Mutations in a nanobody modelled against a type VI secretion protein

The target was a type VI secretion protein with this sequence: MKCLLMPFLALIVSGAYAQTLPDLTSFSEQQIFENWVQNRCIGKIADSKSLKDDAIASAAAWLEASNQPAGNFETADKVIDNLLNEKPGGNAPVGYQVLKCSLIANSDAIRSLGVQK

The starting nanobody, numbered sequentially along its chain, had this sequence: QVQLQESGGGLVQPGGSLRLSCAASGFTFSNYPMYWVRQAPEKGLEWVSTISPGGNITYYKDSVKGRFTVSRDNAKNTLYLQMNSLKPEDAAQYYCATFAFDNGKDSYYRGQGTQVTVSS

Modelled complex:
Amino acid sequence: MKCLLMPFLALIVSGAYAQTLPDLTSFSEQQIFENWVQNRCIGKIADSKSLKDDAIASAAAWLEASNQPAGNFETADKVIDNLLNEKPGGNAPVGYQVLKCSLIANSDAIRSLGVQK
Amino acid sequence: QVQLQESGGGLVQPGGSLRLSCAASGFTFSNYPMYWVRQAPEKGLEWVSTISPGGNITYYKDSVKGRFTVSRDNAKNTLYLQMNSLKPEDAAQYYCATFAFDNGKDSYYRGQGTQVTVSS
Repeated sequence: MKCLLMPFLALIVSGAYAQTLPDLTSFSEQQIFENWVQNRCIGKIADSKSLKDDAIASAAAWLEASNQPAGNFETADKVIDNLLNEKPGGNAPVGYQVLKCSLIANSDAIRSLGVQK
Repeated sequence: QVQLQESGGGLVQPGGSLRLSCAASGFTFSNYPMYWVRQAPEKGLEWVSTISPGGNITYYKDSVKGRFTVSRDNAKNTLYLQMNSLKPEDAAQYYCATFAFDNGKDSYYRGQGTQVTVSS
């Protein structure tokens, strides 16, 4: 009778925490920087006005959450432009521009610019 | 072409006030968040304040909260920074900036800046 209480009840509690979106300022500076790069990149490639406007506003929100020097974002913007001209590495499909933005945000070139400390 | 022109800088005593303006042209000003950044001698660029495209949401660096007020007039394509209770550490070249689309190109734009000097 007493063997049924153990492991499954403890796991149920963990689900409640994942139901709300996190606050922008709860992310690390590196996560904020990479998210900015992704949204900035989507804003450059977006064809629809509504997606482009949303990406612009989303990138601004990440920038506002950051404590990094403004110069890092200025430099990253140029790196995004340069990398958008490159072919995706490995087996990544060439026509998937949103995927390319994810690859750019996670690239060594971008990660080396952000504050890691 | 995107053009940003700052004005209103000058020399002020500690505790004094200045109002900076940024005249914008060459892009749809009301579609873009706008930024104030500053650079003191031998320092990197520092974000000071941000304002949403509609002007309803503002952000401030902690060291200027309560002293600085950012605003915009979308009918006049003008960004403002009201600076009160100025301190020596506020002395810098002040720039307005944006990430804006112009002539088929998304880019970062920053004006030439206006100098704020705070001297005792």

Nothing was measured in the laboratory; all structures and all effects on binding were computed.

The first candidate carried Y108L in the nanobody's CDR3 and was a poorer predicted binder than the starting design. Tyr108 had lain against the target's Glu74 and formed a hydrogen bond with it, whereas the leucine variant could not be placed reliably on the target. Leucine has neither an aromatic ring nor a hydroxyl group, and either loss may have mattered. The starting design remained the template, the best design so far and the basis of the next candidate.

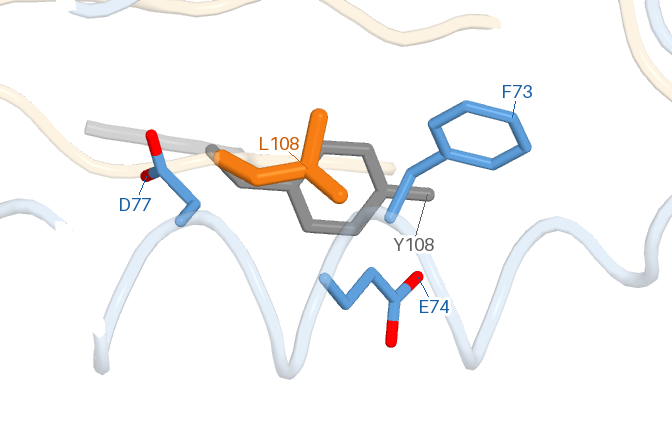
Y108L is shown near the target's Phe73, Glu74 and Asp77, with the old side chain in gray, the new one in orange and target residues in blue. Dashes in these pictures mark polar contacts in a single prediction; a bond that most other predictions lack is treated as absent in the text.

With F101D, also in CDR3, predicted affinity increased. Neither the phenylalanine nor the aspartate made a consistent contact with the target, so direct contacts did not explain the gain. The target's Lys52 lay nearby, and a negative charge may have suited that neighborhood better than a hydrophobic ring. This candidate became the template.

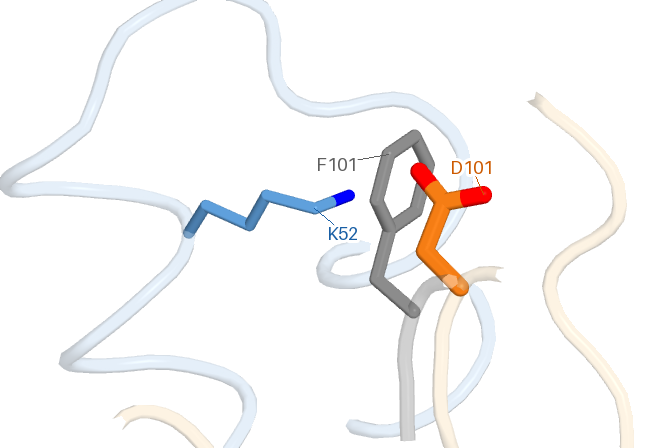
F101D is shown with the target's Lys52.

The CDR3 mutation F99W was predicted to destabilize the complex severely and was not kept. Phe99 had nestled against Trp36, Arg40, Leu63 and Asp77, all in helices of the target. With tryptophan, no dependable binding arrangement emerged, possibly because the larger double ring did not fit among these residues.

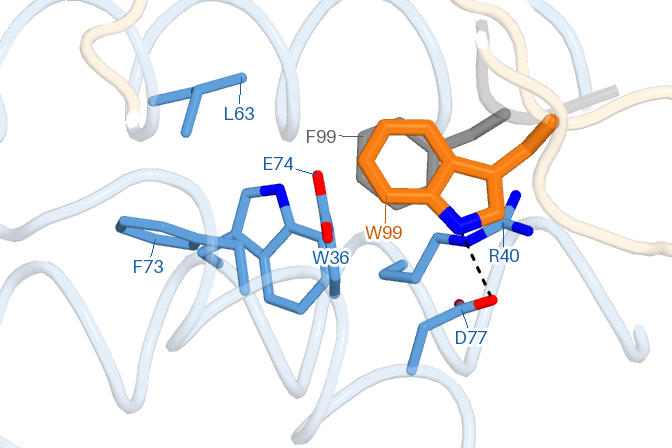
F99W is shown among target residues including Trp36, Arg40, Leu63 and Asp77.

The next candidate combined P33W in CDR1 with D106Q in CDR3 and was a far poorer predicted binder than the template, which was retained. Pro33 had rested on the target's Ile56 and Ala60. Asp106 had formed salt bridges with the target's Arg40 and Lys52, and had met its Lys44 through packing and a backbone hydrogen bond. The double mutant had no well-defined position on the target. Glutamine removed a charge and tryptophan added considerable bulk, but their effects could not be separated.

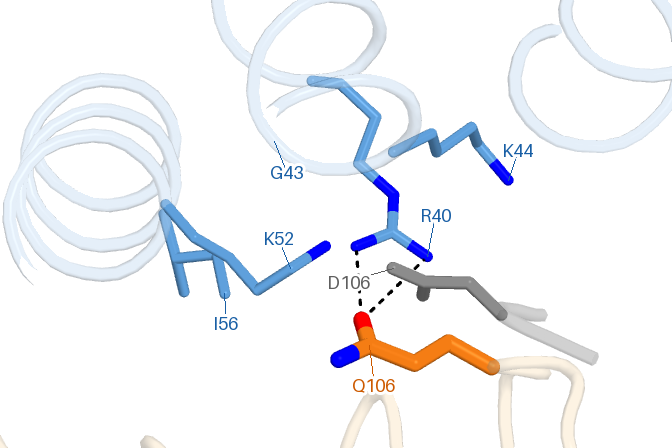
D106Q is shown with the target's Arg40, Gly43, Lys44, Lys52 and Ile56.

Predicted affinity decreased when N31Q in CDR1 was paired with Y59I in CDR2, and neither was carried forward. Asn31 had only grazed the target's Lys49 and Ile56, while Tyr59 had leaned on its Glu64. The new complex was too uncertain for contacts to be assigned. Loss of the tyrosine's broad face was a plausible cause, although the longer amide at position 31 could also have contributed.

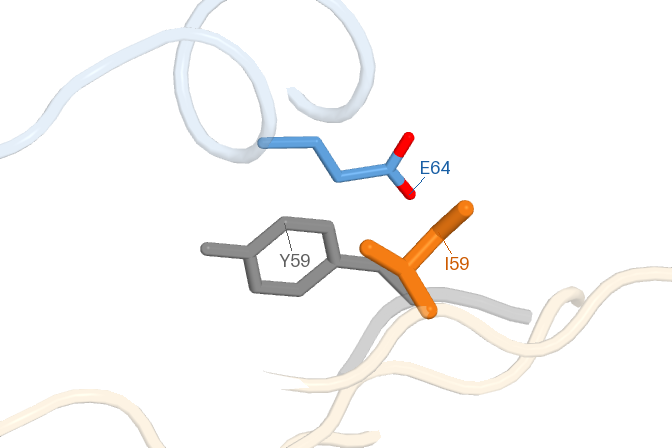
Y59I is shown beside the target's Glu64.

The single mutation N31D was predicted to stabilize the complex greatly. Where the asparagine had made only glancing contacts, Asp31 formed a salt bridge with the target's Lys49. The two side chains are almost the same size, so the added charge was the likely source of the gain. Contacts also appeared in CDR3, where Asp101 now packed against the target's Lys52 and Asp106 gained a backbone hydrogen bond to the target's Arg40. N31D joined F101D in the template.

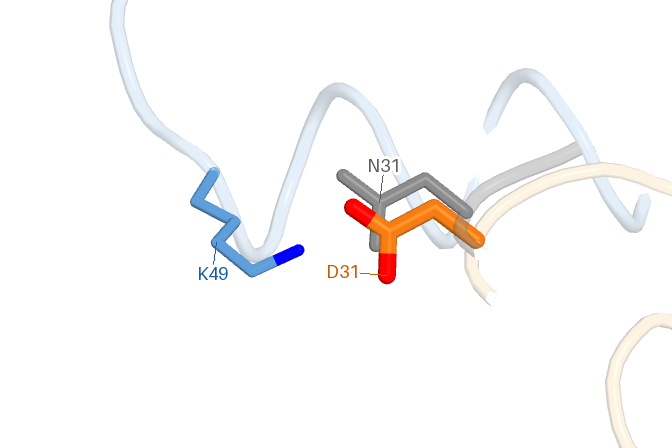
N31D is shown with the target's Lys49.

Together, the CDR3 mutations F99M and S107W were predicted to be highly damaging, and both were dropped. Phe99 had been seated against the target's Trp36, Arg40, Leu63 and Asp77, whereas Ser107 had merely brushed Arg40 and Asp77. No convincing complex was obtained for the pair. Flexible methionine may have been a poor substitute for a flat ring, or tryptophan may have crowded a space that suited serine.

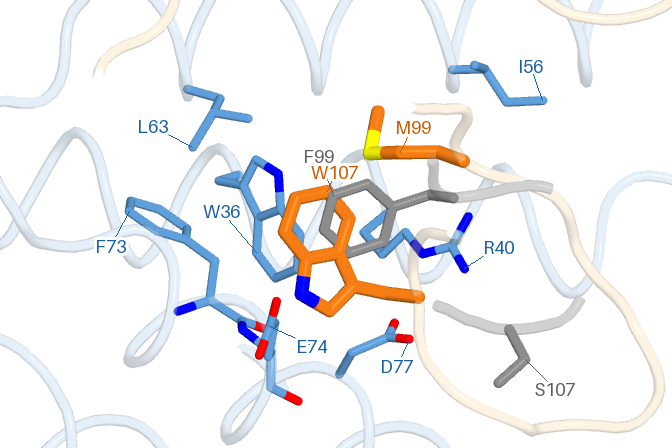
F99M and S107W are shown with target residues including Trp36, Arg40, Leu63 and Asp77.

Y35F, in CDR1, gave a far poorer predicted binder and left the template unchanged. Tyr35 had packed against the target's Leu63, and the placement of the phenylalanine variant was uncertain. That contact alone did not explain so large a loss, because the ring was preserved. The hydroxyl group, the only part removed, apparently mattered even though no hydrogen bond from it to the target was seen.

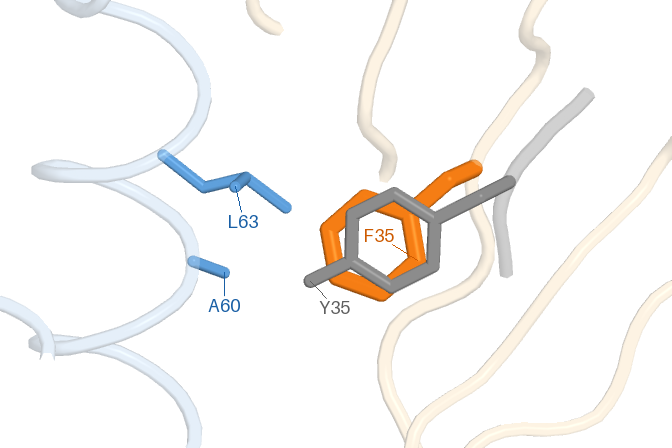
Y35F is shown with the target's Ala60 and Leu63.

D31E was predicted to be tolerated, with essentially no change in affinity. Glu31 formed a salt bridge with the target's Lys49 just as Asp31 had, which suggested that charge mattered more here than side-chain length. With no clear gain from glutamate, the template kept Asp31.

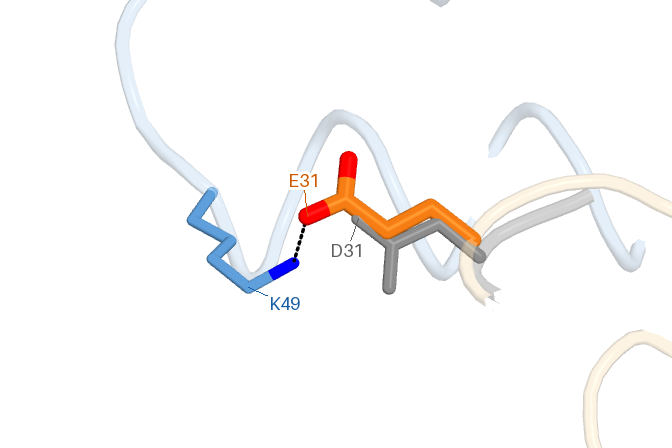
D31E is shown beside the target's Lys49.

With Y35V, predicted affinity decreased sharply, so Tyr35 stayed. The variant could not be positioned with any certainty, and the short, branched valine may have failed to reach the target's Leu63 as tyrosine had. Taken with Y35F, this suggested that hydrophobic character alone was not enough at this position.

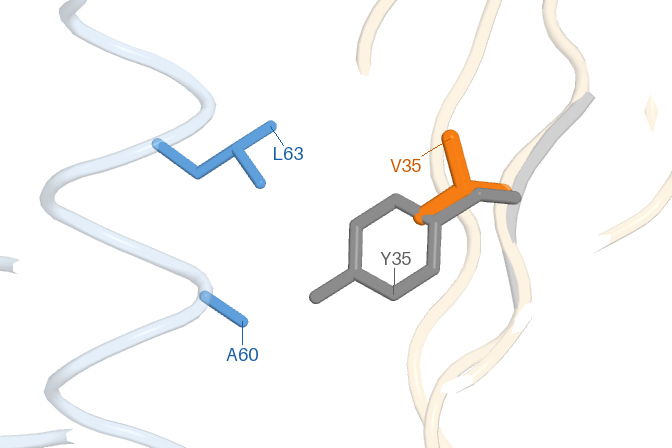
Y35V, laid onto the template's pose, is shown with the target's Ala60 and Leu63.

F99S was predicted to destabilize the complex greatly and was set aside. A small polar side chain replaced the ring that had touched the target's Trp36, Arg40, Leu63 and Asp77, and no reliable binding mode remained. Serine probably left a gap. Since the larger tryptophan had also fared badly, the site appeared to select for the size and shape of phenylalanine.

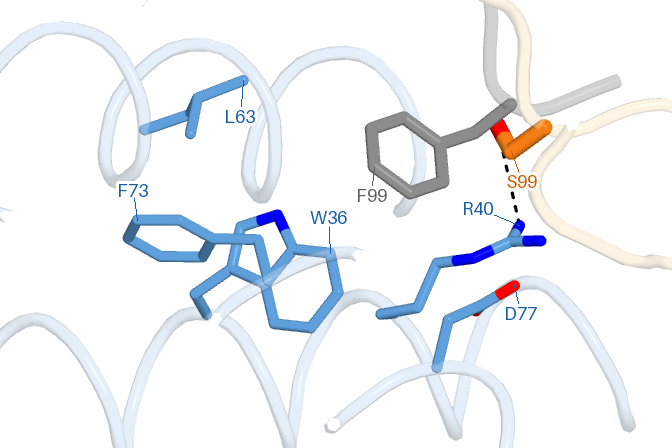
F99S is shown among the target's Trp36, Arg40, Leu63, Phe73 and Asp77.

The candidate bearing D106E was a much poorer predicted binder, and the template kept its aspartate. Asp106 had made salt bridges with the target's Arg40 and Lys52, formed backbone hydrogen bonds to Arg40 and Lys44, and packed against Lys44. Glutamate preserved the charge, yet the complex became poorly defined. Its extra methylene group, harmless at position 31, may have been too much for a residue that had to meet several partners at once.

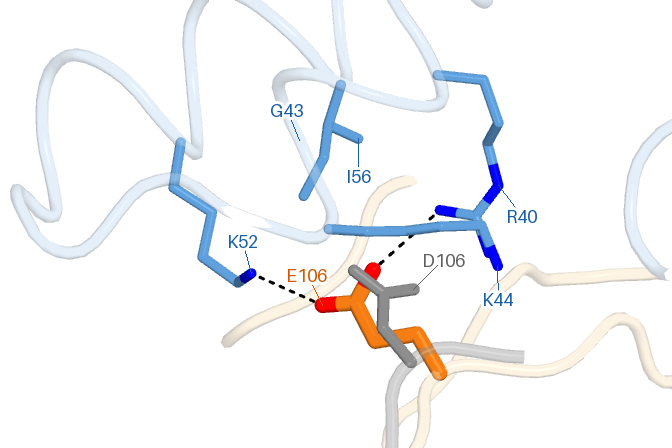
D106E is shown with the target's Arg40, Gly43, Lys44, Lys52 and Ile56.

In CDR2, I57S was predicted to be advantageous. Neither isoleucine nor serine touched the target persistently, so the contacts offered no explanation. A small polar residue may simply have suited this part of the loop better. Ser57 was carried into the template.

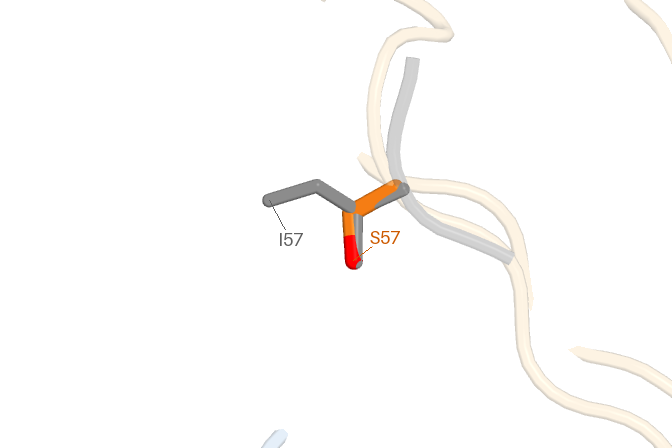
I57S is shown with no target residue close enough to be drawn.

Predicted affinity decreased with D101Y, which was not retained. In the current template, Asp101 both packed against the target's Lys52 and formed a salt bridge with it, whereas Tyr101 made no lasting contact with the target. The result agreed with the earlier F101D and suggested that an acid served better than an aromatic ring near this lysine.

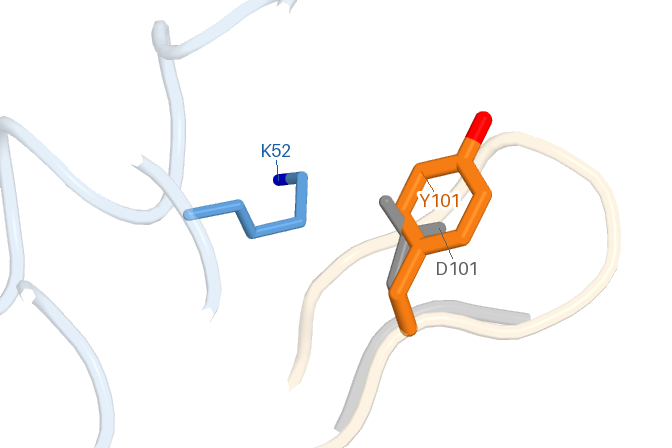
D101Y is shown with the target's Lys52.

The neighboring CDR3 mutations D101E and D102Y together gave a better predicted binder, which became the template. Glu101 preserved the salt bridge with the target's Lys52, though not the aspartate's packing contact, and position 102 did not engage the target consistently as either aspartate or tyrosine. These contacts did not account for the improvement, and neither mutation could be credited alone.

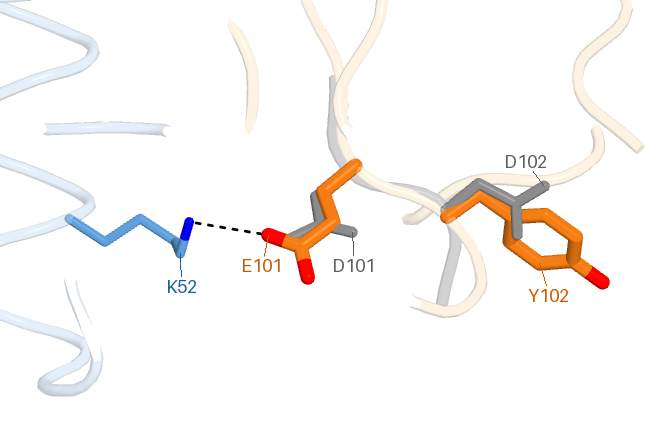
D101E and D102Y are shown with the target's Lys52.

Y108P was predicted to be severely damaging and was discarded. Tyr108 had packed against the target's Glu74 and hydrogen-bonded to it, and had also made a backbone hydrogen bond to the target's Asp77. Pro108 only rested against Asp77. Farther away, the nanobody's Trp47 lost contact with the target's Phe73, and the nanobody's Thr50 lost its hydrogen bond and packing with the target's Glu64. Proline lacks an amide hydrogen and restricts the backbone, so it may have distorted CDR3 and shifted the nanobody on the target.

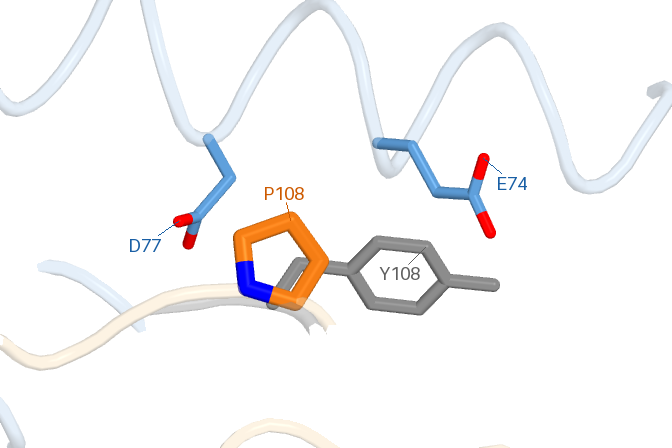
Y108P is shown with the target's Glu74 and Asp77.

The best design overall was therefore the template carrying N31D, I57S, F101E (by way of aspartate) and D102Y. It was a far better predicted binder than the starting nanobody, and its interface was modelled with confidence.

Its sequence was: QVQLQESGGGLVQPGGSLRLSCAASGFTFSDYPMYWVRQAPEKGLEWVSTISPGGNSTYYKDSVKGRFTVSRDNAKNTLYLQMNSLKPEDAAQYYCATFAEYNGKDSYYRGQGTQVTVSS

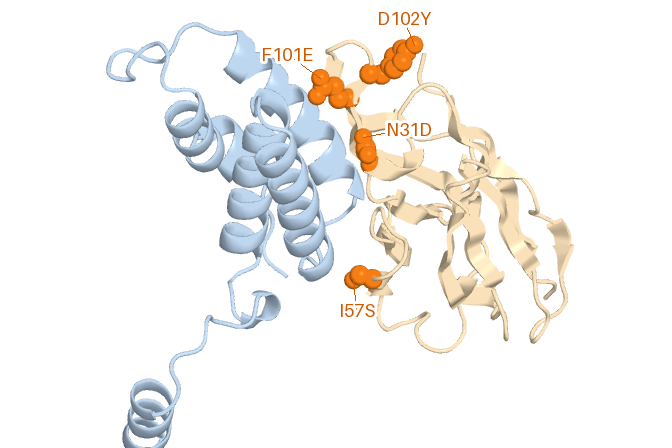
The whole final complex is shown with the target in pale blue, the nanobody in pale orange and the side chains that differ from the start as orange spheres.

Against this target, the predictions favored acidic side chains opposite the basic residues of its helices. In the best design, the nanobody's Asp31, Glu101 and Asp106 paired with the target's Lys49, Lys52 and Arg40, respectively. Either acid served at position 31, and both formed the salt bridge at 101, but at 106 aspartate was strongly preferred. The target's acidic residues were met by the nanobody's Thr50 and Tyr59 at Glu64, by Tyr108 and a salt bridge from Arg110 at Glu74, and by a backbone hydrogen bond from Tyr108 at Asp77.

The predictions also favored keeping the nanobody's aromatic packing, with Phe99 against the target's Trp36, Arg40 and Asp77, and Tyr35 against its Leu63. Other nanobody contacts were present but never tested singly: Tyr32 and Pro33 lay on the target's Ile56, Trp47 covered its Leu63, Ala70 and Phe73, and Leu45 made a backbone hydrogen bond with its Ala70. The changes to avoid, by these predictions, were a larger or much smaller residue at nanobody position 99, an aromatic ring at 101, a longer acid at 106, and replacement of the tyrosines at 35 and 108.